Mutating an antibody Fv against ribosomal protein uL24

The target is large ribosomal subunit protein uL24 from Roseiflexus sp.: MHVKTGDEVLIITGKDRGKRGKIKEARPKEQRVIVEGLNIVKRHMKPRGPTRPGGIIEMEAPIHVSNVMLICPTCGRASRTGHRFLEETDHKGRPKKVRYCKACDAVIDE

The starting Fv, with heavy (H:) and light (L:) chains each numbered sequentially, is: VH: QVQLVQSGAEVKKPGASVKVSCKASGYTFTNRIIHWVRQAPGQGLEWMGYINTKKGVRKYNEKFKGKATMTSDTSASTAYMELSSLRSDDTAVYYCARPLTIPWNEFEYWGQGTTVTVSS VL: DIVMTQSPSTLSASVGDRVTITCKASQSVLLTVAWYQQKPGKAPKLLISDASTLQSGVPSRFSGSGSGTEFTLTISSLQPDDFATYFCQQYFEGPDTFGQGTKLEIK

Modelled complex:
Amino acid sequence: MHVKTGDEVLIITGKDRGKRGKIKEARPKEQRVIVEGLNIVKRHMKPRGPTRPGGIIEMEAPIHVSNVMLICPTCGRASRTGHRFLEETDHKGRPKKVRYCKACDAVIDE
Amino acid sequence: QVQLVQSGAEVKKPGASVKVSCKASGYTFTNRIIHWVRQAPGQGLEWMGYINTKKGVRKYNEKFKGKATMTSDTSASTAYMELSSLRSDDTAVYYCARPLTIPWNEFEYWGQGTTVTVSS
Amino acid sequence: DIVMTQSPSTLSASVGDRVTITCKASQSVLLTVAWYQQKPGKAPKLLISDASTLQSGVPSRFSGSGSGTEFTLTISSLQPDDFATYFCQQYFEGPDTFGQGTKLEIK
Repeated sequence: MHVKTGDEVLIITGKDRGKRGKIKEARPKEQRVIVEGLNIVKRHMKPRGPTRPGGIIEMEAPIHVSNVMLICPTCGRASRTGHRFLEETDHKGRPKKVRYCKACDAVIDE
Repeated sequence: QVQLVQSGAEVKKPGASVKVSCKASGYTFTNRIIHWVRQAPGQGLEWMGYINTKKGVRKYNEKFKGKATMTSDTSASTAYMELSSLRSDDTAVYYCARPLTIPWNEFEYWGQGTTVTVSS
Repeated sequence: DIVMTQSPSTLSASVGDRVTITCKASQSVLLTVAWYQQKPGKAPKLLISDASTLQSGVPSRFSGSGSGTEFTLTISSLQPDDFATYFCQQYFEGPDTFGQGTKLEIK
């Protein structure tokens, strides 16, 4: 995925188009993210015993990553990302893979 | 809290250069981009470009390429903008500005402005 | 470049009036518009970000609205302190561009 937990993103489709927010959870298998305060839906929660009677709650629903753009921390633009390998390695000896901003060429992961 | 304090007014002759400083305080200098904006007398605001103070990446509005050079000194928490080959139409107030949050480009904090006057 | 066109260029109004300033973008900028107030001899002051978000310390008589290509700054009940020039700014796509300004004169 081109985005990670903690990134700022711009929403480019749907009811929240043009709004921005911070990713609070990334779901790589679904190719979706949860953005703080955005894509709010009502969910019917089933009762779970006598202390949890259920009801209708509002929560952030996942947003597909194709509907968000990273806001680059270096240049401040909503931009596409690429990947590159650094010379330094992780604890397993593999080259570190980092994202970079295609608009300004800066490393994003750091 | 956050402050951007610019160098004083300058009077220059055509053909000279000038270097405007913008000293930041109240935050970690490398955590925010510094932008430069000019305002000619009686005119609106023009975005000139930015310097990323952490990575040194610079971006200029095409209108000011070759005219402006933006640099920074992280040890002094200071951004600089140099204007070369000054002409009378370079007379303006020059502001440094900082975004509200990382990485947004709406400007919450502004320097007091530096008036550059170019006259013969 | 995205052109931001403000109207009117000059606006005269009385204390207590509701005033409206409009900014049009030459292409969609979604919600990515800020509004500034500038008094003579002073740097601009950020009033509104992302079309409608009022900044801390800005009086509630200021509000912003709009999306896409048309944006509005409204002062619900004009006060003497509101005499100033107002600018819109798009920050969706570089270069950042400002409207030409609206001078608000108190009658």

Every structure and binding outcome here is a computer prediction, not a measurement.

Q: H:I33 rests on target T74 and C75, H:W104 lies against target E8, R20 and I71, and L:G94 grazes target R77. Does H:I33Y + H:W104D + L:G94Y make the Fv a weaker binder?

A: Yes, it is predicted to be far weaker, so the starting design remains the baseline. The variant has no reliable placement on the target. Aspartate may be repelled by target E8, or the tyrosines may crowd the interface.

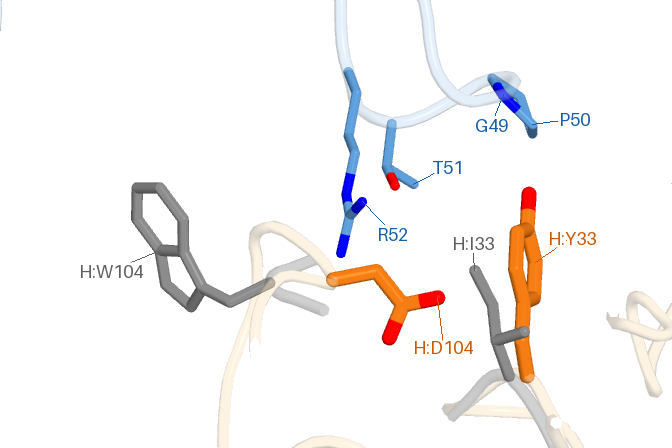
H:W104D and H:I33Y are overlaid, old side chains gray and new ones orange, with target G49, P50, T51 and R52 in blue. Here and below, any dashes link polar atoms that lie close in one sampled model; only those that persist from model to model count as bonds in the text.

Q: H:I102 touches target P73, H:P103 sits against target E8, I71, P73 and G76, and the L:Y91 backbone hydrogen-bonds to target R77. Should H:I102V + H:P103H + L:Y91W go into affinity maturation?

A: No, it seems to undermine predicted binding severely. Its contacts are uncertain, though a shorter valine and a polar histidine might cover the nonpolar target residues I71 and P73 less well.

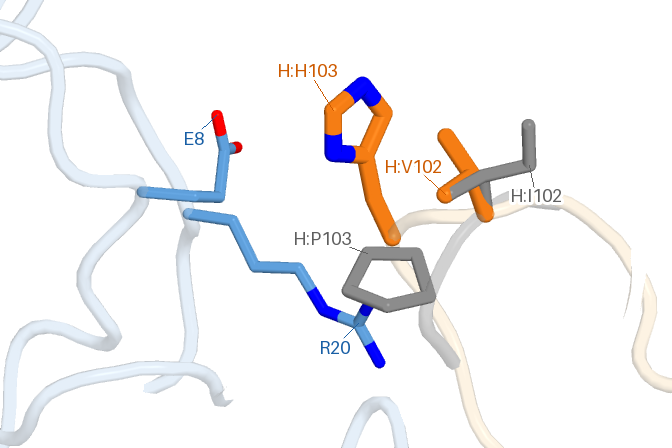
H:P103H and H:I102V are overlaid beside target E8 and R20.

Q: H:I33 contacts target T74 and C75, H:K54 has no steady partner, and L:F92 leans on target L10. Is H:I33L + H:K54Y + L:F92I bad news for binding?

A: No, the prediction is about neutral, and the baseline stays. H:L33 keeps the same contacts, suggesting that a similar aliphatic side chain fits there. H:Y54 only brushes target E110, and L:I92 lets go of target L10. Elsewhere, H:Y50 gains contact with target C104, while H:N52 and H:K55 lose their hydrogen bonds to the target backbone.

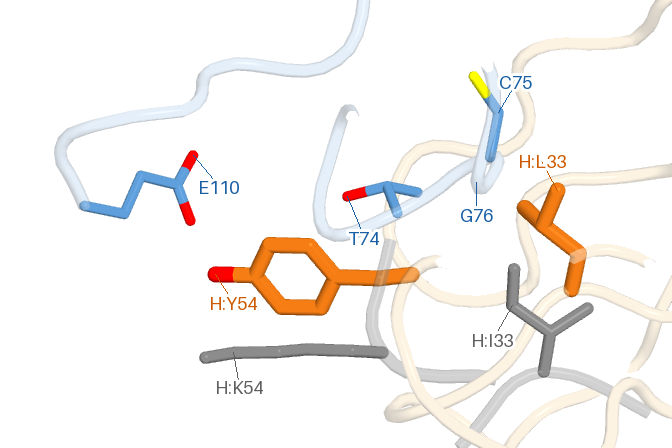
H:I33L and H:K54Y appear with target T74, C75, G76 and E110.

Q: H:N105 hydrogen-bonds to the target C75 backbone and touches G76, H:E106 forms a salt bridge with target R20, and L:E93 skims target R77. Does H:N105S + H:E106Q + L:E93W improve complementarity?

A: No, computed binding worsens greatly, with no dependable bound structure. Serine may be too short to make the asparagine's hydrogen bond, but the three effects cannot be separated.

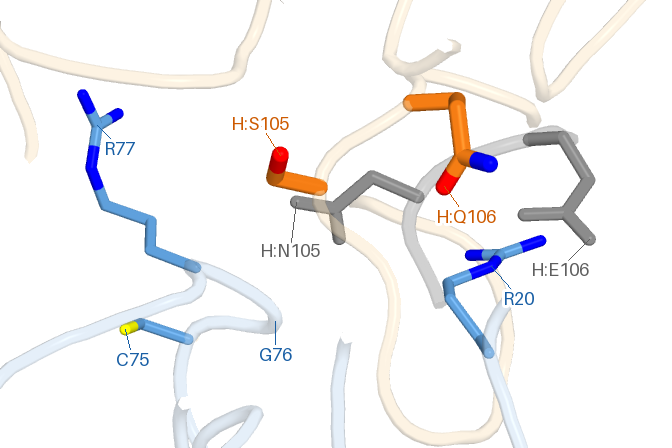
H:N105S and H:E106Q appear with target R20, C75, G76 and R77.

Q: H:N105, in CDR-H3, meets the target loop at C75 and G76. Does H:N105I alone cost anything in binding?

A: Yes, predicted binding drops, and the mutation is left out. The new contacts are unclear, but isoleucine's branched side chain cannot hydrogen-bond, so it probably suits this stretch of polar backbone poorly.

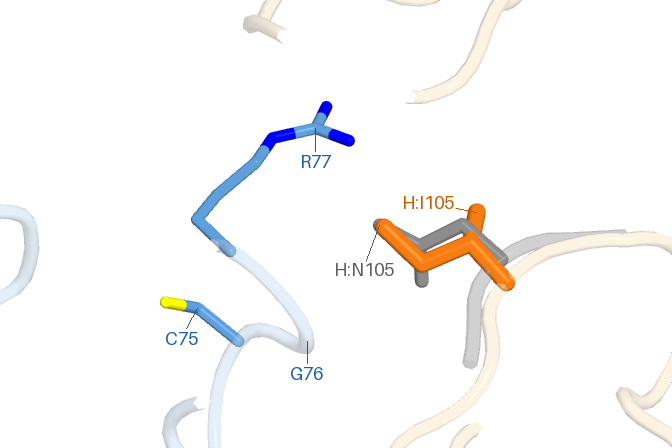
H:N105I appears with target C75, G76 and R77.

Q: H:W104 covers target E8, R20 and I71, H:E106 pairs with target R20, and H:E108 makes no lasting contact. Would H:W104Y + H:E106R + H:E108L disrupt binding?

A: Yes, modelled binding is badly disrupted, and no clear arrangement emerges. A plausible cause is the charge reversal at H:106, which would put arginine next to the positive target R20.

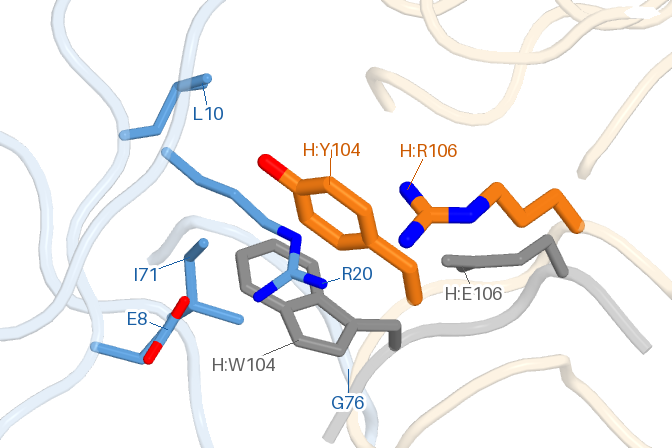
H:W104Y and H:E106R appear with target E8, L10, R20, I71 and G76.

Q: H:I102 meets target P73, L:L30 lies across target L10, R17 and G18, and L:P95 just reaches target R77. Does H:I102N + L:L30Y + L:P95D weaken the binder?

A: Yes, it is predicted to be much weaker, with uncertain geometry. Asparagine may give up nonpolar packing, tyrosine may be too large, or removing proline may loosen CDR-L3.

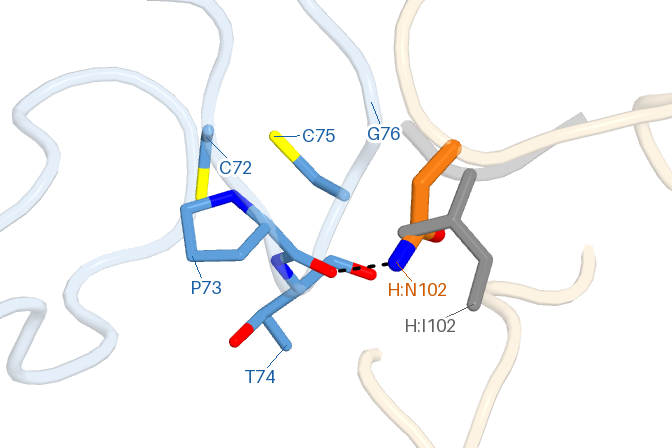
H:I102N is overlaid beside the target loop from C72 to G76.

Q: H:K55 hydrogen-bonds to the target V107 backbone, H:E106 pairs with target R20, and L:L31 rests on target G18. Should H:K55Y + H:E106W + L:L31N be taken forward?

A: No, it seems to erode predicted binding sharply. There is no trustworthy structure to explain why, although each mutation changes the chemistry of an existing contact.

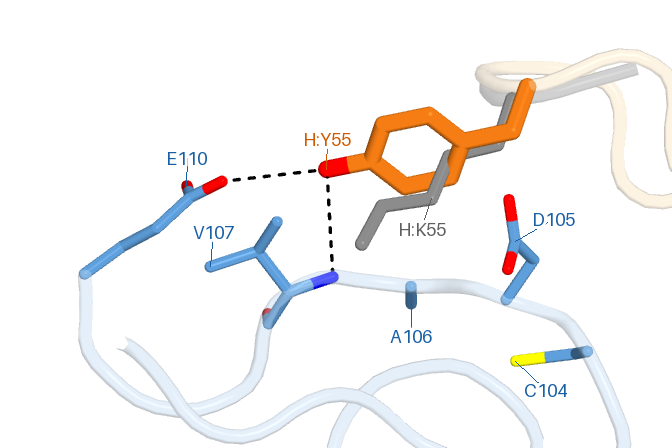
H:K55Y is overlaid beside target C104, D105, A106, V107 and E110.

Q: H:W104 spreads its rings over target E8, R20 and I71. Is H:W104Y alone bad news for binding?

A: No, predicted binding is about the same, and the baseline keeps tryptophan. The smaller H:Y104 packs against only target R20, and the Fv shifts. H:N31 and H:R32 gain hydrogen bonds to target T74 and P73 respectively, while H:Y50 and H:N52 lose their hold on that loop. The gains may offset the losses.

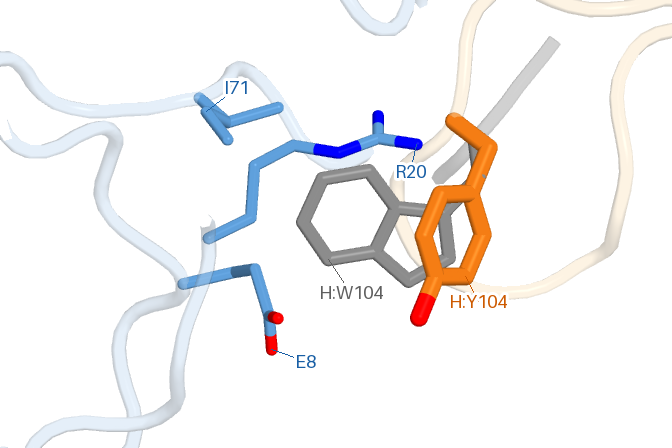
H:W104Y appears with target E8, R20 and I71.

Q: H:K55 bonds to the target V107 backbone, H:I102 touches target P73, and L:G94 brushes target R77. Does H:K55D + H:I102W + L:G94W improve the fit?

A: No, computed binding is far worse, and the Fv cannot be placed with confidence. Aspartate cannot donate lysine's hydrogen bond, and the tryptophans may need more room than is available.

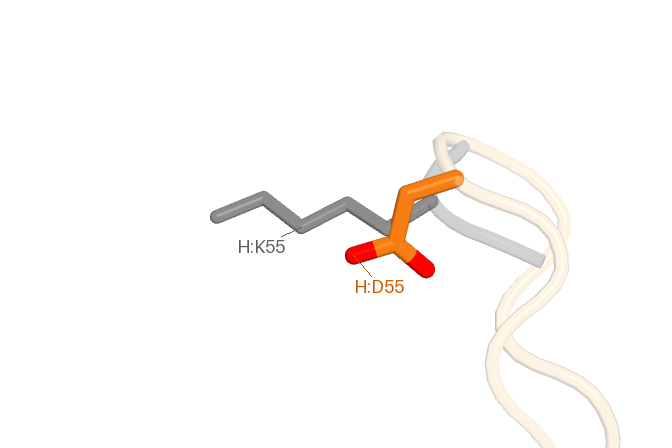
H:K55D is overlaid, with no target residue in drawing range.

Q: H:I33 sits on target T74 and C75, H:W104 covers target E8, R20 and I71, and L:G94 grazes target R77. Does H:I33Y + H:W104Y + L:G94Y cost any binding?

A: Yes, the predicted loss is large, and the contacts are unresolved. Since H:W104Y alone is tolerated, suspicion falls on the added bulk at H:33, L:94 or both.

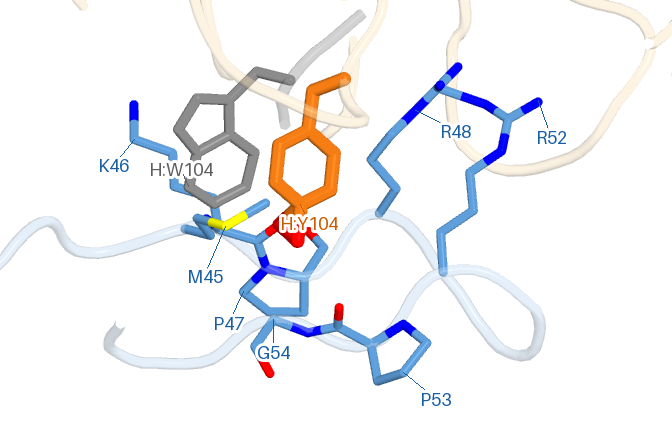
H:W104Y is overlaid beside target M45, K46, P47, R48 and R52.

Q: H:P103 contacts target E8, I71, P73 and G76, H:W104 contacts target E8, R20 and I71, and L:E93 skims target R77. Would H:P103F + H:W104Y + L:E93I disrupt binding?

A: No, it enhances predicted binding and becomes the baseline. H:F103 lies against target E8, I71 and P73, and its backbone hydrogen-bonds to target R20. H:Y104 rests on that arginine, L:I93 has no steady contact, and H:N105 adds a bond to the target G76 backbone. Replacing proline may let CDR-H3 settle more favorably, though that mutation is not tested alone.

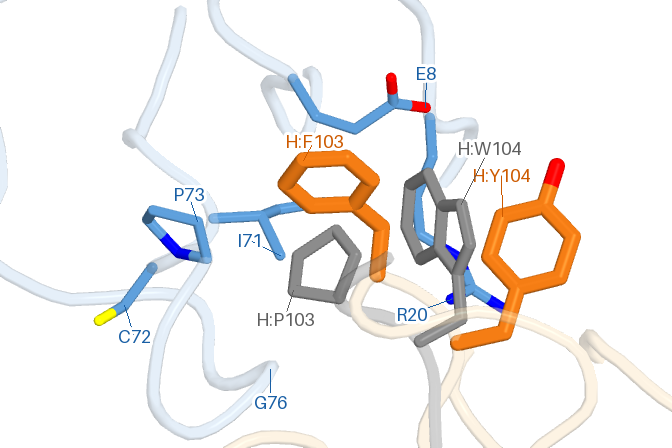
H:P103F and H:W104Y appear with target E8, R20, I71, P73 and G76.

Q: H:K55 now hydrogen-bonds to target T74 and V107, H:Y104 leans on target R20, and L:G94 just reaches target R77. Does H:K55L + H:Y104E + L:G94Y make a weaker binder?

A: Yes, a far weaker one in the prediction, with no settled position on the target. Losing lysine's hydrogen bonds, losing the aromatic ring or enlarging the glycine could each contribute.

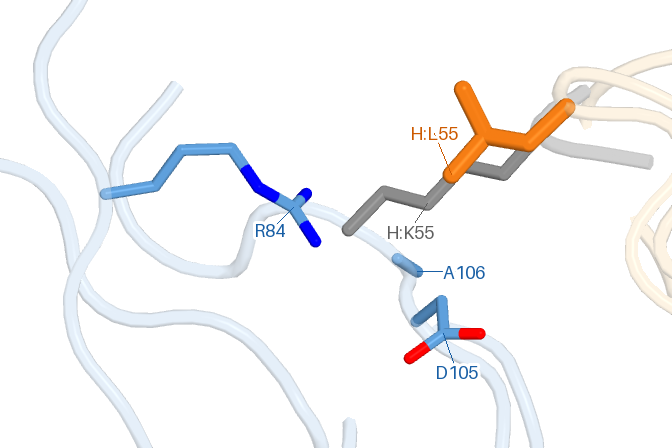
H:K55L is overlaid beside target R84, D105 and A106.

Q: H:Y50 touches target C75, H:Y104 touches target R20, and L:L31 touches target G18. Should H:Y50L + H:Y104W + L:L31Y go into affinity maturation?

A: No, it seems to undermine modelled binding heavily, leaving no reliable contacts to read. Tryptophan fits H:104 in the starting design, so the other mutations are likelier causes, unless it conflicts with the new H:F103.

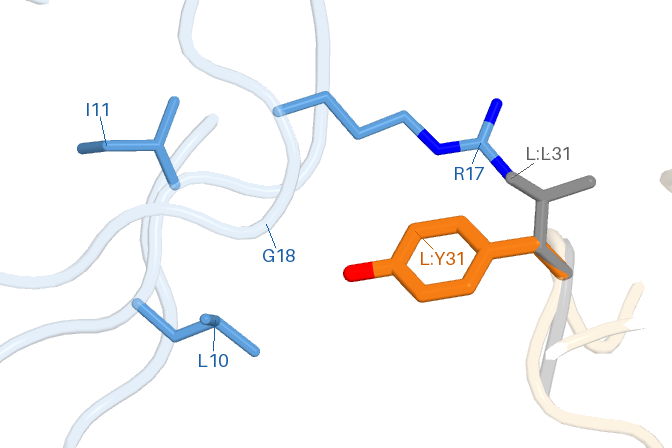
L:L31Y is overlaid beside target L10, I11, R17 and G18.

Q: L:T32, in CDR-L1, makes only glancing contact with target L10. Is L:T32L bad news for binding?

A: No, it is good news: predicted binding rises, and the mutation joins the baseline. L:L32 packs against target L10 and R20, probably because a longer, nonpolar side chain fills space that threonine leaves open. The L:G94 backbone also gains a hydrogen bond to target R77, while L:L30 loses contact with target I12.

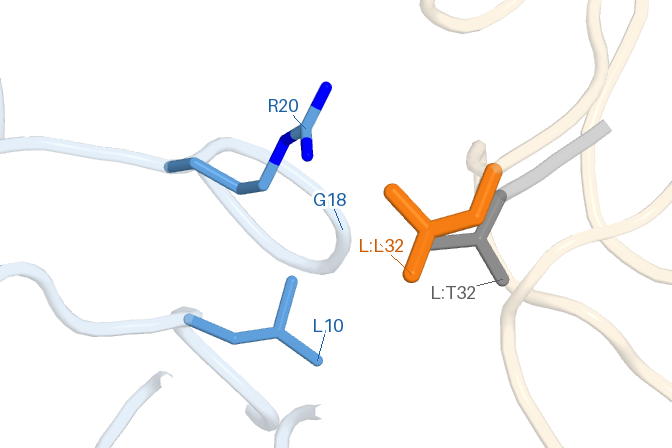
L:T32L appears with target L10, G18 and R20.

Q: H:N52 sits against target T74 and bonds to its backbone, L:S28 brushes target R17, and L:L31 rests on target G18. Does H:N52T + L:S28E + L:L31H improve complementarity?

A: No, computed binding worsens sharply, and the bound structure is uncertain. Threonine may not reach the backbone that asparagine does, or histidine may fit poorly against target G18.

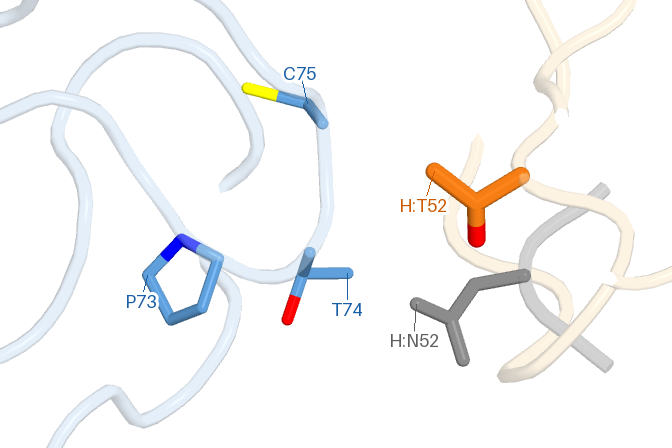
H:N52T appears with target P73, T74 and C75.

Q: H:T53 and H:T101 have no steady target partners, and L:I93 now grazes target R77. Does H:T53S + H:T101S + L:I93Q cost anything in binding?

A: No, the variant gains predicted binding and becomes the baseline. Neither serine engages the target, and L:Q93 still only grazes R77. The hydrogen bonds from H:K55 to target T74 and from L:G94 to target R77 disappear, so the contacts do not explain the gain.

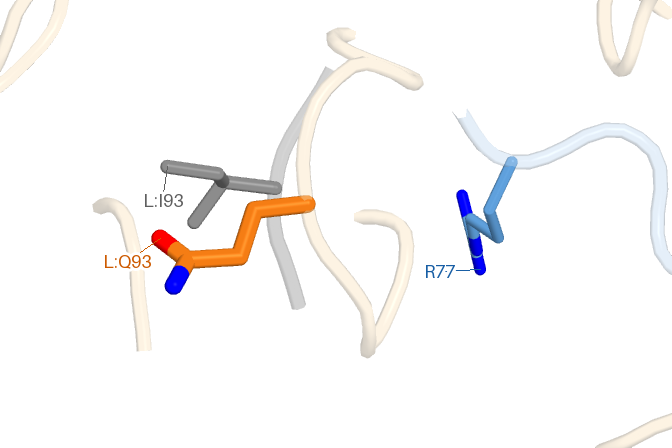
L:I93Q appears with target R77.

Q: H:R32 has no lasting contact, while H:E106 and L:D96 form salt bridges with target R20 and R77 respectively. Would H:R32Y + H:E106N + L:D96N disrupt binding?

A: No, it enhances predicted binding, and all three mutations are kept. H:Y32 and H:N106 make no steady contact, while L:N96 hydrogen-bonds to target R77. H:Y104 gains a hydrogen bond to target R20, H:K59 gains one to the target A103 backbone, and H:I102 regains contact with target P73, though H:N105 stops packing against target G76. The new interactions may outweigh the salt bridges, so losing the H:E106 bridge need not be what harms the earlier variants.

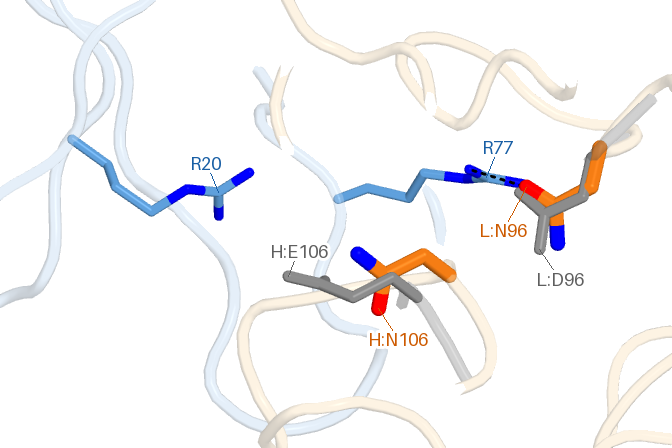
L:D96N and H:E106N appear with target R20 and R77.

This last variant is the best overall, predicted to bind far better than the starting Fv: VH: QVQLVQSGAEVKKPGASVKVSCKASGYTFTNYIIHWVRQAPGQGLEWMGYINSKKGVRKYNEKFKGKATMTSDTSASTAYMELSSLRSDDTAVYYCARPLSIFYNNFEYWGQGTTVTVSS VL: DIVMTQSPSTLSASVGDRVTITCKASQSVLLLVAWYQQKPGKAPKLLISDASTLQSGVPSRFSGSGSGTEFTLTISSLQPDDFATYFCQQYFQGPNTFGQGTKLEIK

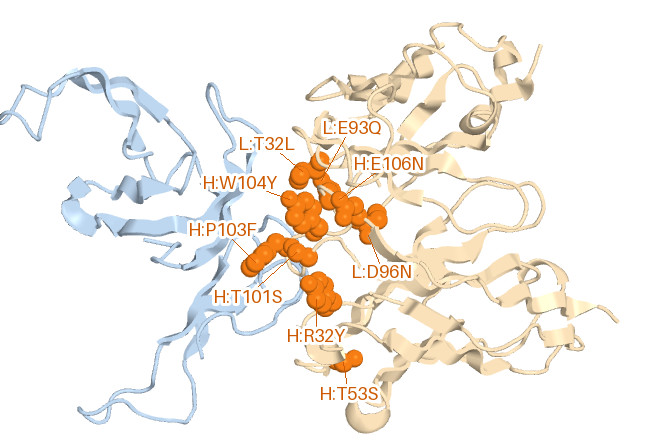
The final complex shows the target in pale blue and the Fv in pale orange, with side chains that differ from the start as orange spheres.

The predictions favor a binder that holds the target loop from P73 to R77 with both packing and hydrogen bonds. H:I33, H:Y50, H:V57 and H:I102 supply the packing, and asparagines at H:52 and H:105 bond to the loop's backbone. L:N96 and the L:Y91 backbone engage target R77, while H:K55 and H:K59 reach the target backbone at V107 and A103.

On the neighboring strands, they favor aromatics at H:103 and H:104, against target E8, I71 and R20, and nonpolar side chains at L:30, L:31, L:32 and L:92, around target L10 and G18. Leucine at L:32 is the only gain traced to a single mutation. L:D50 keeps a salt bridge with target R20, but neutral amides serve at H:106 and L:96.

The predictions argue against isoleucine at H:105. Less certainly, because these mutations come only in combinations, they disfavor aromatics at H:33 or L:94, acids at H:104, arginine at H:106, and replacing H:K55, H:I102 or L:L31.